Researcher: The target is a bacterial PIN domain-containing protein, and the binder is a nanobody.

Target sequence: MKFLLDTHAFIWLNSSPEKLSARVRGHCEQGTDRFYLSLVSPWEMQIKRQLGKLSYDPINDQLVRANLDRNNINLLPISLVHVEQLAQLPMHHRDPFDRMLVAQAQIEGMTLITADTALAPYDVAILW

Starting binder: EVQLLESGGGEVQPGGSLRLSCAASGFRFSNHPMSWYRQAPGKQREWVSVIEQDGSTNYAESVKGRFTISRDNAKNTLYLQMSSLRAEDTAVYYCAKLQYSNPRPPESDVAYWGQGTLVTVKP

Predicted complex (target, then binder):
Amino acid sequence: MKFLLDTHAFIWLNSSPEKLSARVRGHCEQGTDRFYLSLVSPWEMQIKRQLGKLSYDPINDQLVRANLDRNNINLLPISLVHVEQLAQLPMHHRDPFDRMLVAQAQIEGMTLITADTALAPYDVAILW
Amino acid sequence: EVQLLESGGGEVQPGGSLRLSCAASGFRFSNHPMSWYRQAPGKQREWVSVIEQDGSTNYAESVKGRFTISRDNAKNTLYLQMSSLRAEDTAVYYCAKLQYSNPRPPESDVAYWGQGTLVTVKP
């Protein structure tokens, strides 16, 4: 299966894997699934760092690249079709990062890895 | 608007076979896990089987080896092939669109239910 990590799931995979659900950890251990990180997540992390809301510096290119390589995670760029899909999303909430992740998951046929129940109203499958 | 329309229910003798279908619309069918549940008269609704987006399947122990779940993403259709039917299989069968990937999905994982189709296995 193809999975798209949300920002927190990516952070926890590297620093606090006990915060991931047992189902998420099980899929990570199987080696048969493809994991993706959207560029939205490094972008969100940079904003939060600049606002003083992150406790460490996760956003230098070396840290993100090292975590991608270590965990065999594919980087998913933002394309115009992803941006265009945003117009089709209902306005269930206003977080622009989460909305982009939902749009990308819909276009790319990915299951979103998130603990956030606010995403449940969207037409997206969730693993947690 | 999400719609799940089950068909293929009916009466059958013990040891017989039936194939249930669920026509889905109003969502990205290929992007979601799908499941069958059933409710026997006077009992709680119970999980029967699940199929993930990649075709991976799981079954309740009571139906394993007798029932086969499948999907046709080109036709937006979920199937349940039932064989070696028993009186205990008499129930209303529900198609379900799941919110979560779970190999044993509880009812709380169900985003939308079909209306159900009755299967009766005559004694």
């Amino acid at each position: 299966m193809k999975f798209l990590l949300d920002t927190h799931a990516f952070i926890w995979l590297n620093s606090s894997p006990e915060k991931l659900s047992a189902r998420v950890r099980g899929h990570c251990e199987q080696g048969t699934d493809r994991f993706y990180l959207s560029l939205v997540s490094p972008w969100e992390m940079q904003i939060k760092r600049q606002l003083g809301k992150l406790s460490y510096d996760p956003i230098n290119d070396q840290l993100v690249r090292a975590n991608l390589d270590r965990n065999n995670i594919n980087l998913l760029p933002i394309s115009l079709v992803h941006v265009e899909q945003l117009a089709q999303l209902p306005m269930h909430h206003r977080d622009p990062f989460d909305r982009m992740l939902v749009a990308q998951a819909q276009i790319e046929g990915m299951t979103l890895i998130t603990a956030d129940t606010a995403l449940a109203p969207y037409d997206v499958a969730i693993l947690w | 608007e999400v719609q799940l329309l089950e068909s293929g229910g009916g009466e059958v003798q013990p040891g017989g076979s039936l194939r249930l279908s669920c026509a889905a619309s109003g969502f990205r069918f290929s992007n979601h896990p799908m499941s069958w549940y059933r409710q026997a008269p006077g009992k709680q609704r119970e999980w029967v089987s699940v199929i993930e987006q990649d075709g991976s399947t799981n079954y309740a122990e009571s139906v394993k080896g007798r029932f086969t779940i499948s999907r046709d993403n080109a036709k937006n259709t979920l199937y349940l092939q039932m064989s070696s039917l028993r009186a205990e299989d008499t129930a209303v069968y529900y198609c379900a669109k799941l919110q979560y990937s779970n190999p044993r999905p509880p009812e709380s994982d169900v985003a939308y239910w079909g209306q159900g189709t009755l299967v009766t296995v005559k004694p």

Where do they meet?

Modeller: Mainly along the target's C-terminal stretch, A120 to L127, and at its M1, R23, Q106, G109 and T111. Numbering is sequential along each chain, with no antibody scheme. All structures and binding effects here are model predictions, not experimental findings.

Researcher: Binder D54, in CDR2, rests against target M1, near the like charge of target D33. After D54->W, is the binder predicted to bind more or less avidly?

Modeller: Less avidly, it seems, so D54 stays. The tryptophan cannot be placed reliably. Its bulk may cost more than removing the charge repulsion gains.

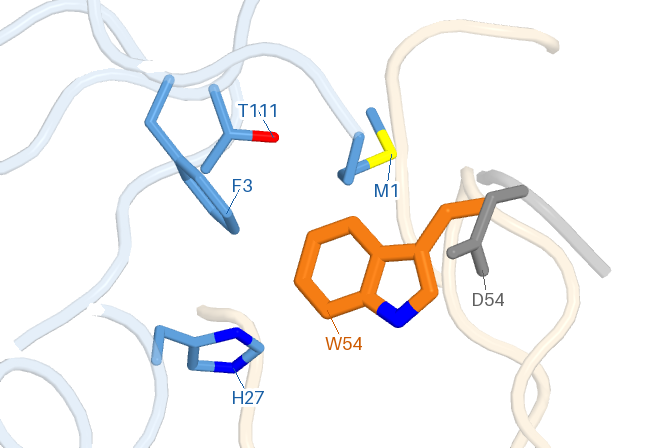
D54->W near target M1, F3, H27 and T111, with the old side chain gray, the new one orange and target residues blue. Each close-up shows one of several predicted models, with close polar atoms joined by dashes; the text goes by what most predictions agree on, which may be fewer bonds.

Researcher: Binder S101, in CDR3, forms a backbone-to-backbone hydrogen bond with target I126. Should the S101->V candidate be expected to bind worse than the running best?

Modeller: No, it is predicted to bind far better, and it becomes the running best. Valine keeps that bond and adds packing against target M1 and L127. It probably fills a hydrophobic patch that serine left bare, and its branched shape suits an extended backbone.

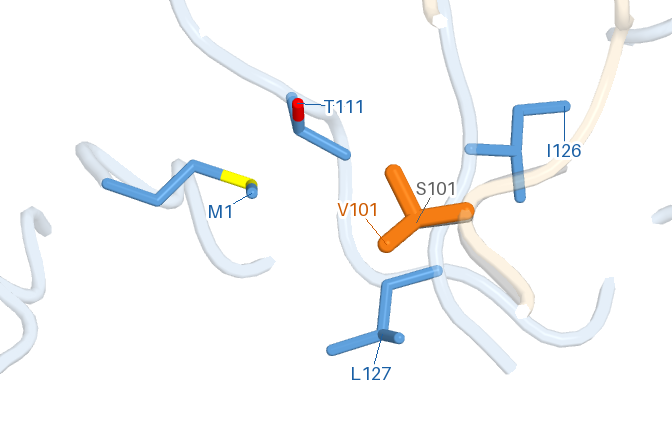
S101->V with target M1, T111, I126 and L127.

Researcher: Next door, binder Y100 lies against target I126. Is predicted binding preserved with Y100->D?

Modeller: No, it is greatly reduced, and we keep tyrosine. The aspartate's position is uncertain, but a small, charged group is presumably a poor substitute for a ring covering a hydrophobic isoleucine.

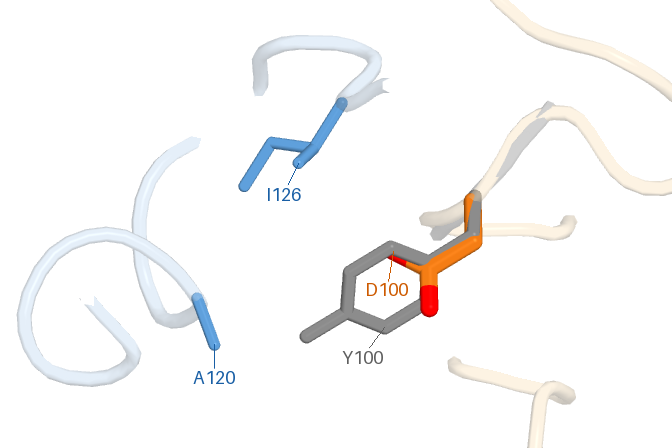
Y100->D with target A120 and I126.

Researcher: Binder P33, in CDR1, only grazes target A125. What is the expected affinity change for P33->L?

Modeller: A large predicted decrease, so proline remains. There is no dependable placement for the leucine, and the slight original contact doesn't explain the loss. Proline may hold the loop in shape, or there may be no room for a larger residue.

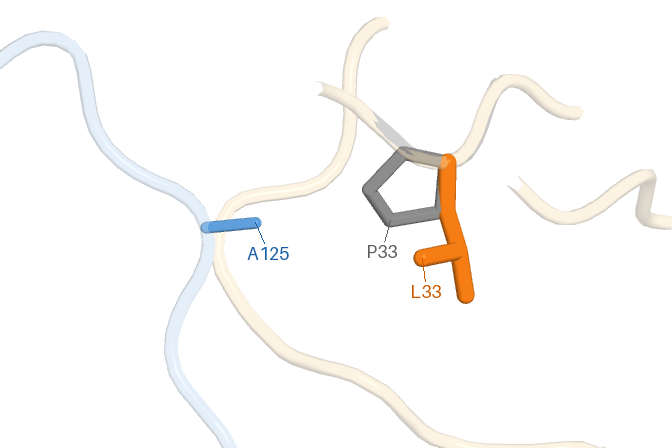
P33->L with target A125.

Researcher: Binder N102, in CDR3, leans on target R23. Is modelled binding enhanced by N102->E?

Modeller: No, it is sharply diminished in the prediction, and the edit is dropped. Glutamate does form a salt bridge with target R23, so the contacts don't account for this. Possibly the ion pair fails to repay the cost of taking water away from the charges.

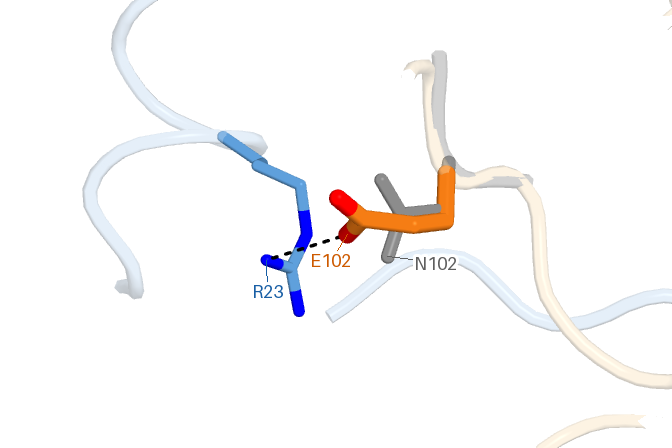
N102->E with target R23.

Researcher: Binder Q99, in CDR3, touches target A120, hydrogen-bonds to the backbone of target A120 and V124, and pairs its own backbone with target I126. If Q99->R were made, would predicted binding suffer?

Modeller: No, it is expected to hold steady, and the running best stands. Arginine retains only the backbone pairing, while binder H32 gains packing against target D123. That suggests the main chain matters more here than glutamine's side-chain bonds.

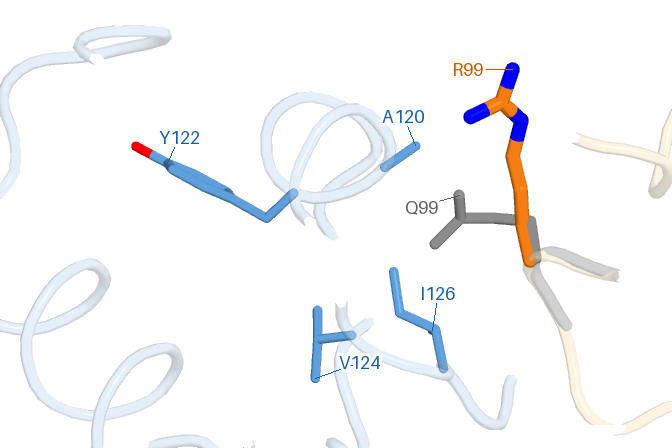
Q99->R with target A120, Y122, V124 and I126.

Researcher: Binder Q53, in CDR2, hydrogen-bonds to target T111. After Q53->I, does the modelled binder hold on more or less avidly?

Modeller: Less avidly, by the prediction, so glutamine stays. Isoleucine merely brushes target T111 and A125. Although binder H32 again picks up contact with target D123, losing the hydrogen bond likely outweighs it.

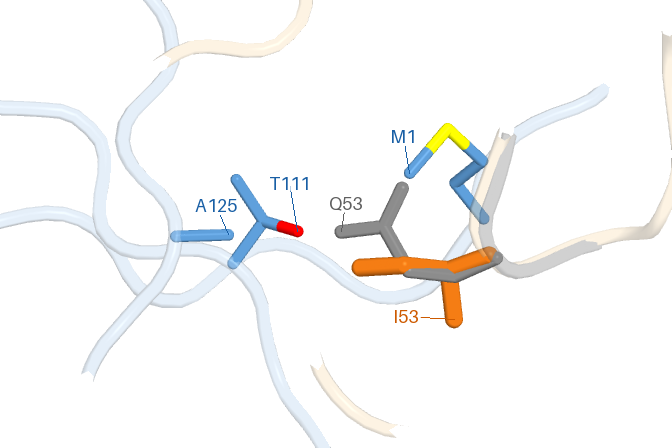
Q53->I with target M1, T111 and A125.

Researcher: Binder N31, in CDR1, hydrogen-bonds to the backbone of target Q106. In deciding what to keep, should we expect N31->Q to bind worse than the running best?

Modeller: No, it is predicted to bind better, and the edit is carried forward. Glutamine preserves the bond and reaches target G109, while binder R28 gains packing and a salt bridge with target D123. The longer amide seems to let this part of CDR1 settle more closely on the target.

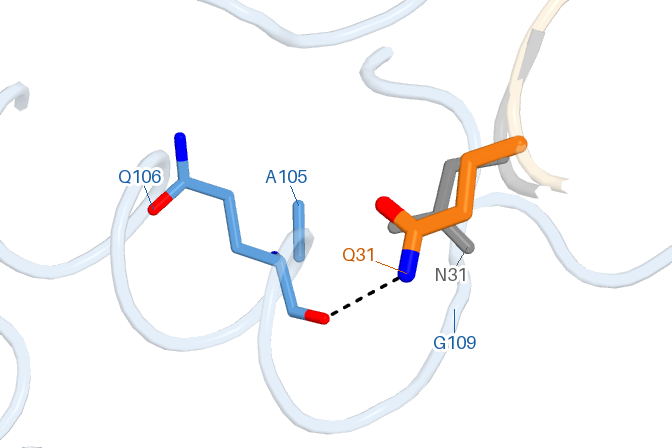
N31->Q with target A105, Q106 and G109.

Researcher: Back to binder Y100 and its contact with target I126. Is computed binding preserved in the Y100->F candidate?

Modeller: No, it is predicted to fall, so tyrosine is retained. Phenylalanine still covers target I126, but binder V101 loses its contact with target M1. The hydroxyl may help position the loop, though no hydrogen bond to the target is evident for it.

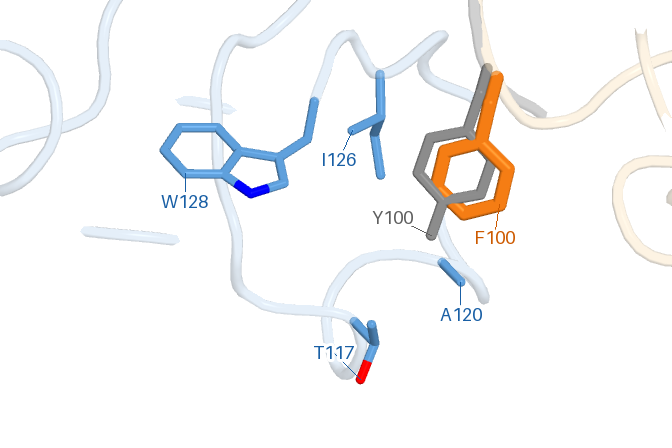
Y100->F with target T117, A120, I126 and W128.

Researcher: With Q31 now in the binder, its N102 still sits against target R23. What affinity change is expected from N102->E in this setting?

Modeller: A large computed decrease again, and asparagine stays. Glutamate both packs against target R23 and forms the salt bridge, so the contacts leave the loss unexplained. An apparently complementary charge is no guarantee of a better design.

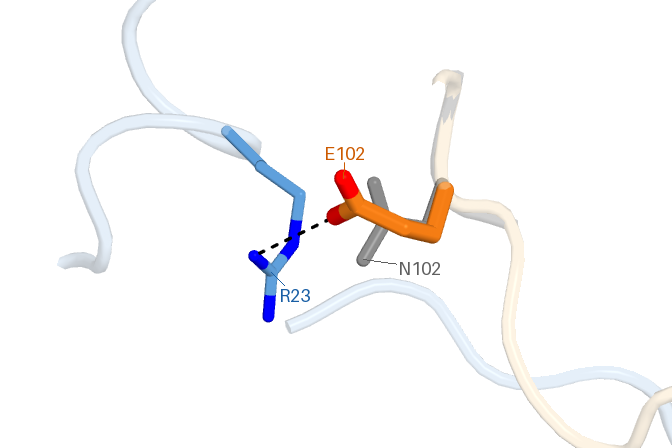
N102->E beside target R23.

Researcher: Binder Q99 now packs against target A120 and I126, with its hydrogen bonds as before. Does Q99->V enhance predicted binding?

Modeller: No, it is essentially unaltered in the model, so we stay with glutamine. Valine keeps the packing and the backbone pairing with target I126, but gives up the bonds to target A120 and V124. As with arginine, those bonds appear dispensable.

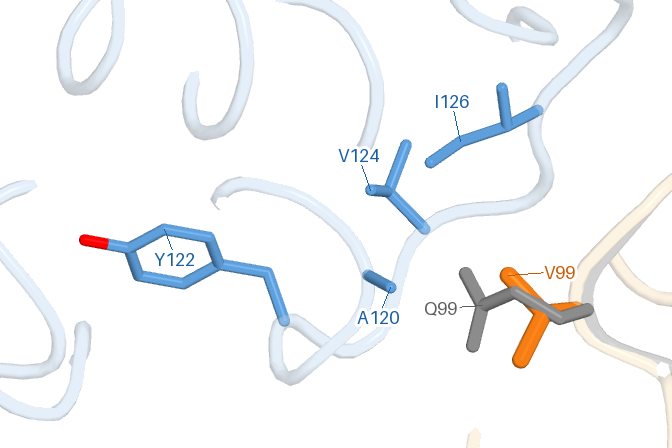
Q99->V with target A120, Y122, V124 and I126.

Researcher: Binder R28, in CDR1, lies against target Q106 and D123, making a salt bridge and a backbone hydrogen bond to the latter. Would modelled binding suffer with R28->G?

Modeller: Yes, it is predicted to suffer badly, and arginine is kept. Only the backbone bond survives. Losing the charge pair and packing is the likely cause, and glycine may also loosen the loop.

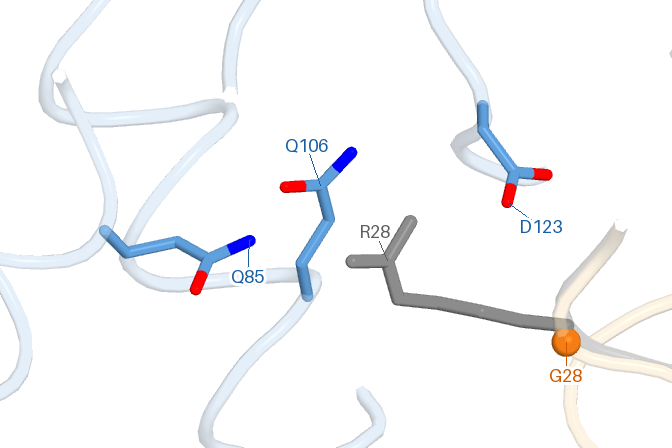
R28->G with target Q85, Q106 and D123.

Researcher: Its CDR1 neighbour, binder F27, makes only glancing contact with target D123. After F27->L, is binding expected to be more or less avid?

Modeller: Less avid, the prediction suggests, so F27 remains. Leucine skims target D123 in much the same way, leaving no clear explanation at the interface. The aromatic ring may support CDR1 from within the nanobody.

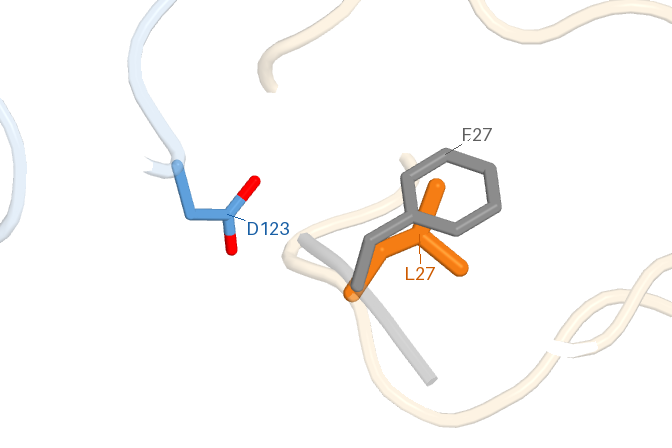
F27->L with target D123.

Researcher: Consider binder R28 again, with its contacts to target Q106 and D123. Should R28->S be expected to bind worse than the running best?

Modeller: Yes, it is predicted to bind worse, and it is set aside. Serine also keeps only the backbone bond to target D123. Both replacements point to arginine's reach and positive charge as the useful features.

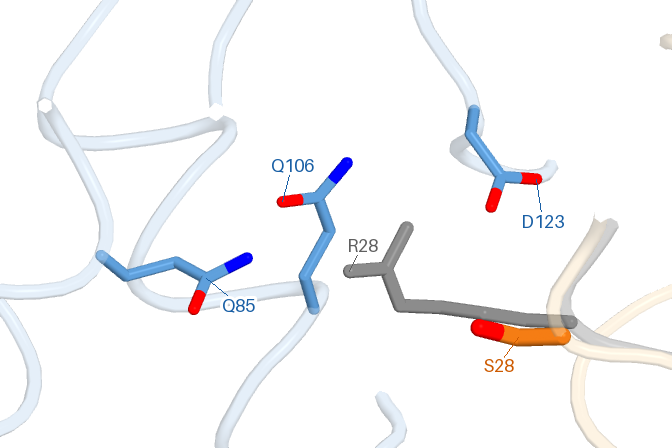
R28->S with target Q85, Q106 and D123.

Researcher: Binder E52, in CDR2, rests on target M1. Is predicted binding preserved with E52->H?

Modeller: Preserved and improved in the model, making this the running best. Histidine hardly reaches target M1, so added contact is not the explanation. Removing a negative charge may help, since this loop also carries binder D54, which started out close to target D33.

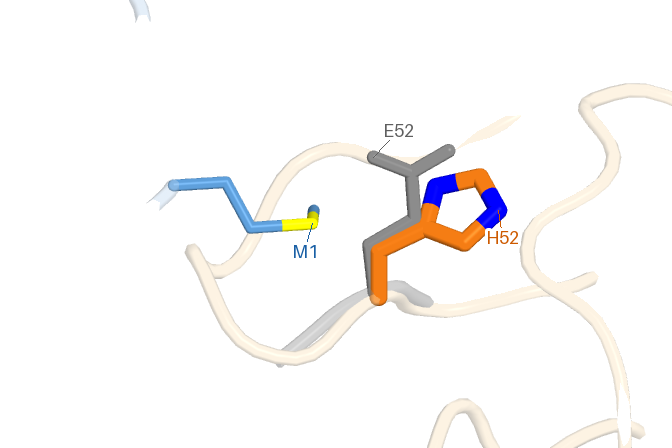
E52->H with target M1.

Researcher: Binder Q53 still hydrogen-bonds to target T111. What is the expected affinity change for Q53->E?

Modeller: A large predicted decrease, so the edit is not kept. Glutamate retains a hydrogen bond to target T111 and adds packing against target M1, so lost contacts are not the cause. Its shape is close to glutamine's, which suggests that negative charge is unwelcome here.

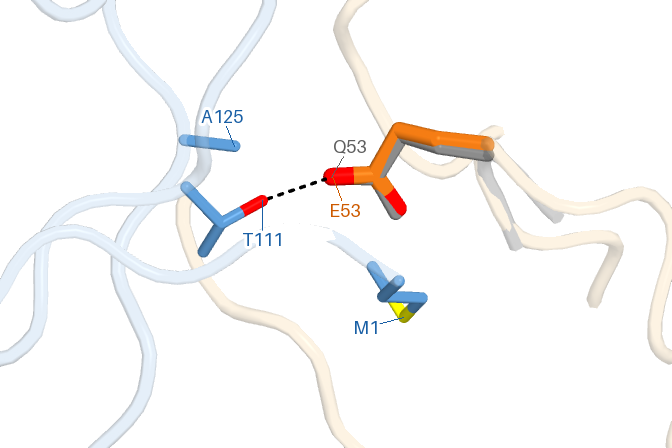
Q53->E with target M1, T111 and A125.

Researcher: Which design comes out best overall?

Modeller: The one carrying S101->V, N31->Q and E52->H. It is predicted to bind far better than the start, and its interface is modelled with confidence.

Its sequence: EVQLLESGGGEVQPGGSLRLSCAASGFRFSQHPMSWYRQAPGKQREWVSVIHQDGSTNYAESVKGRFTISRDNAKNTLYLQMSSLRAEDTAVYYCAKLQYVNPRPPESDVAYWGQGTLVTVKP

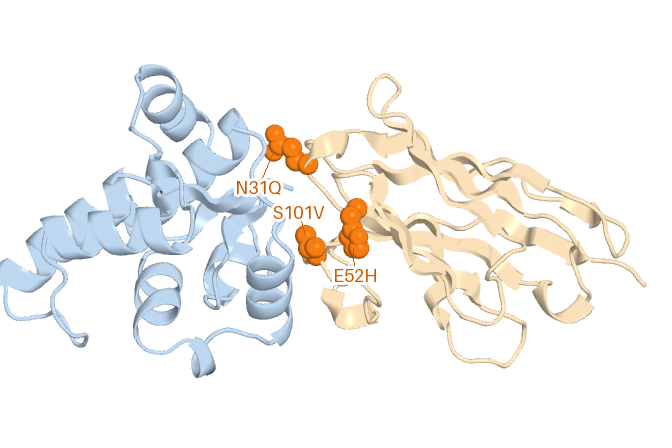
The whole final complex, with the target pale blue, the binder pale orange and side chains that differ from the start as orange spheres.

Researcher: What does this target want from a binder?

Modeller: The predictions favor a CDR3 that pairs its backbone with target I126 through binder positions 99 and 101. Position 99 accepts glutamine, arginine or valine, while 101 benefits from a compact hydrophobic side chain against target M1 and L127. Between them, tyrosine is preferred to phenylalanine and to aspartate.

In CDR1, they favor arginine at 28 facing target D123, which binder H32 and K97 also engage, and glutamine at 31 reaching target Q106 and G109. In CDR2, they favor histidine over glutamate at 52, and a neutral hydrogen-bonding side chain at 53 for target T111.

They argue against acidic residues at binder positions 53, 100 and 102, even where a salt bridge can form, and against tryptophan at 54. They also favor keeping binder F27 and P33 over leucine, however little those residues touch the target.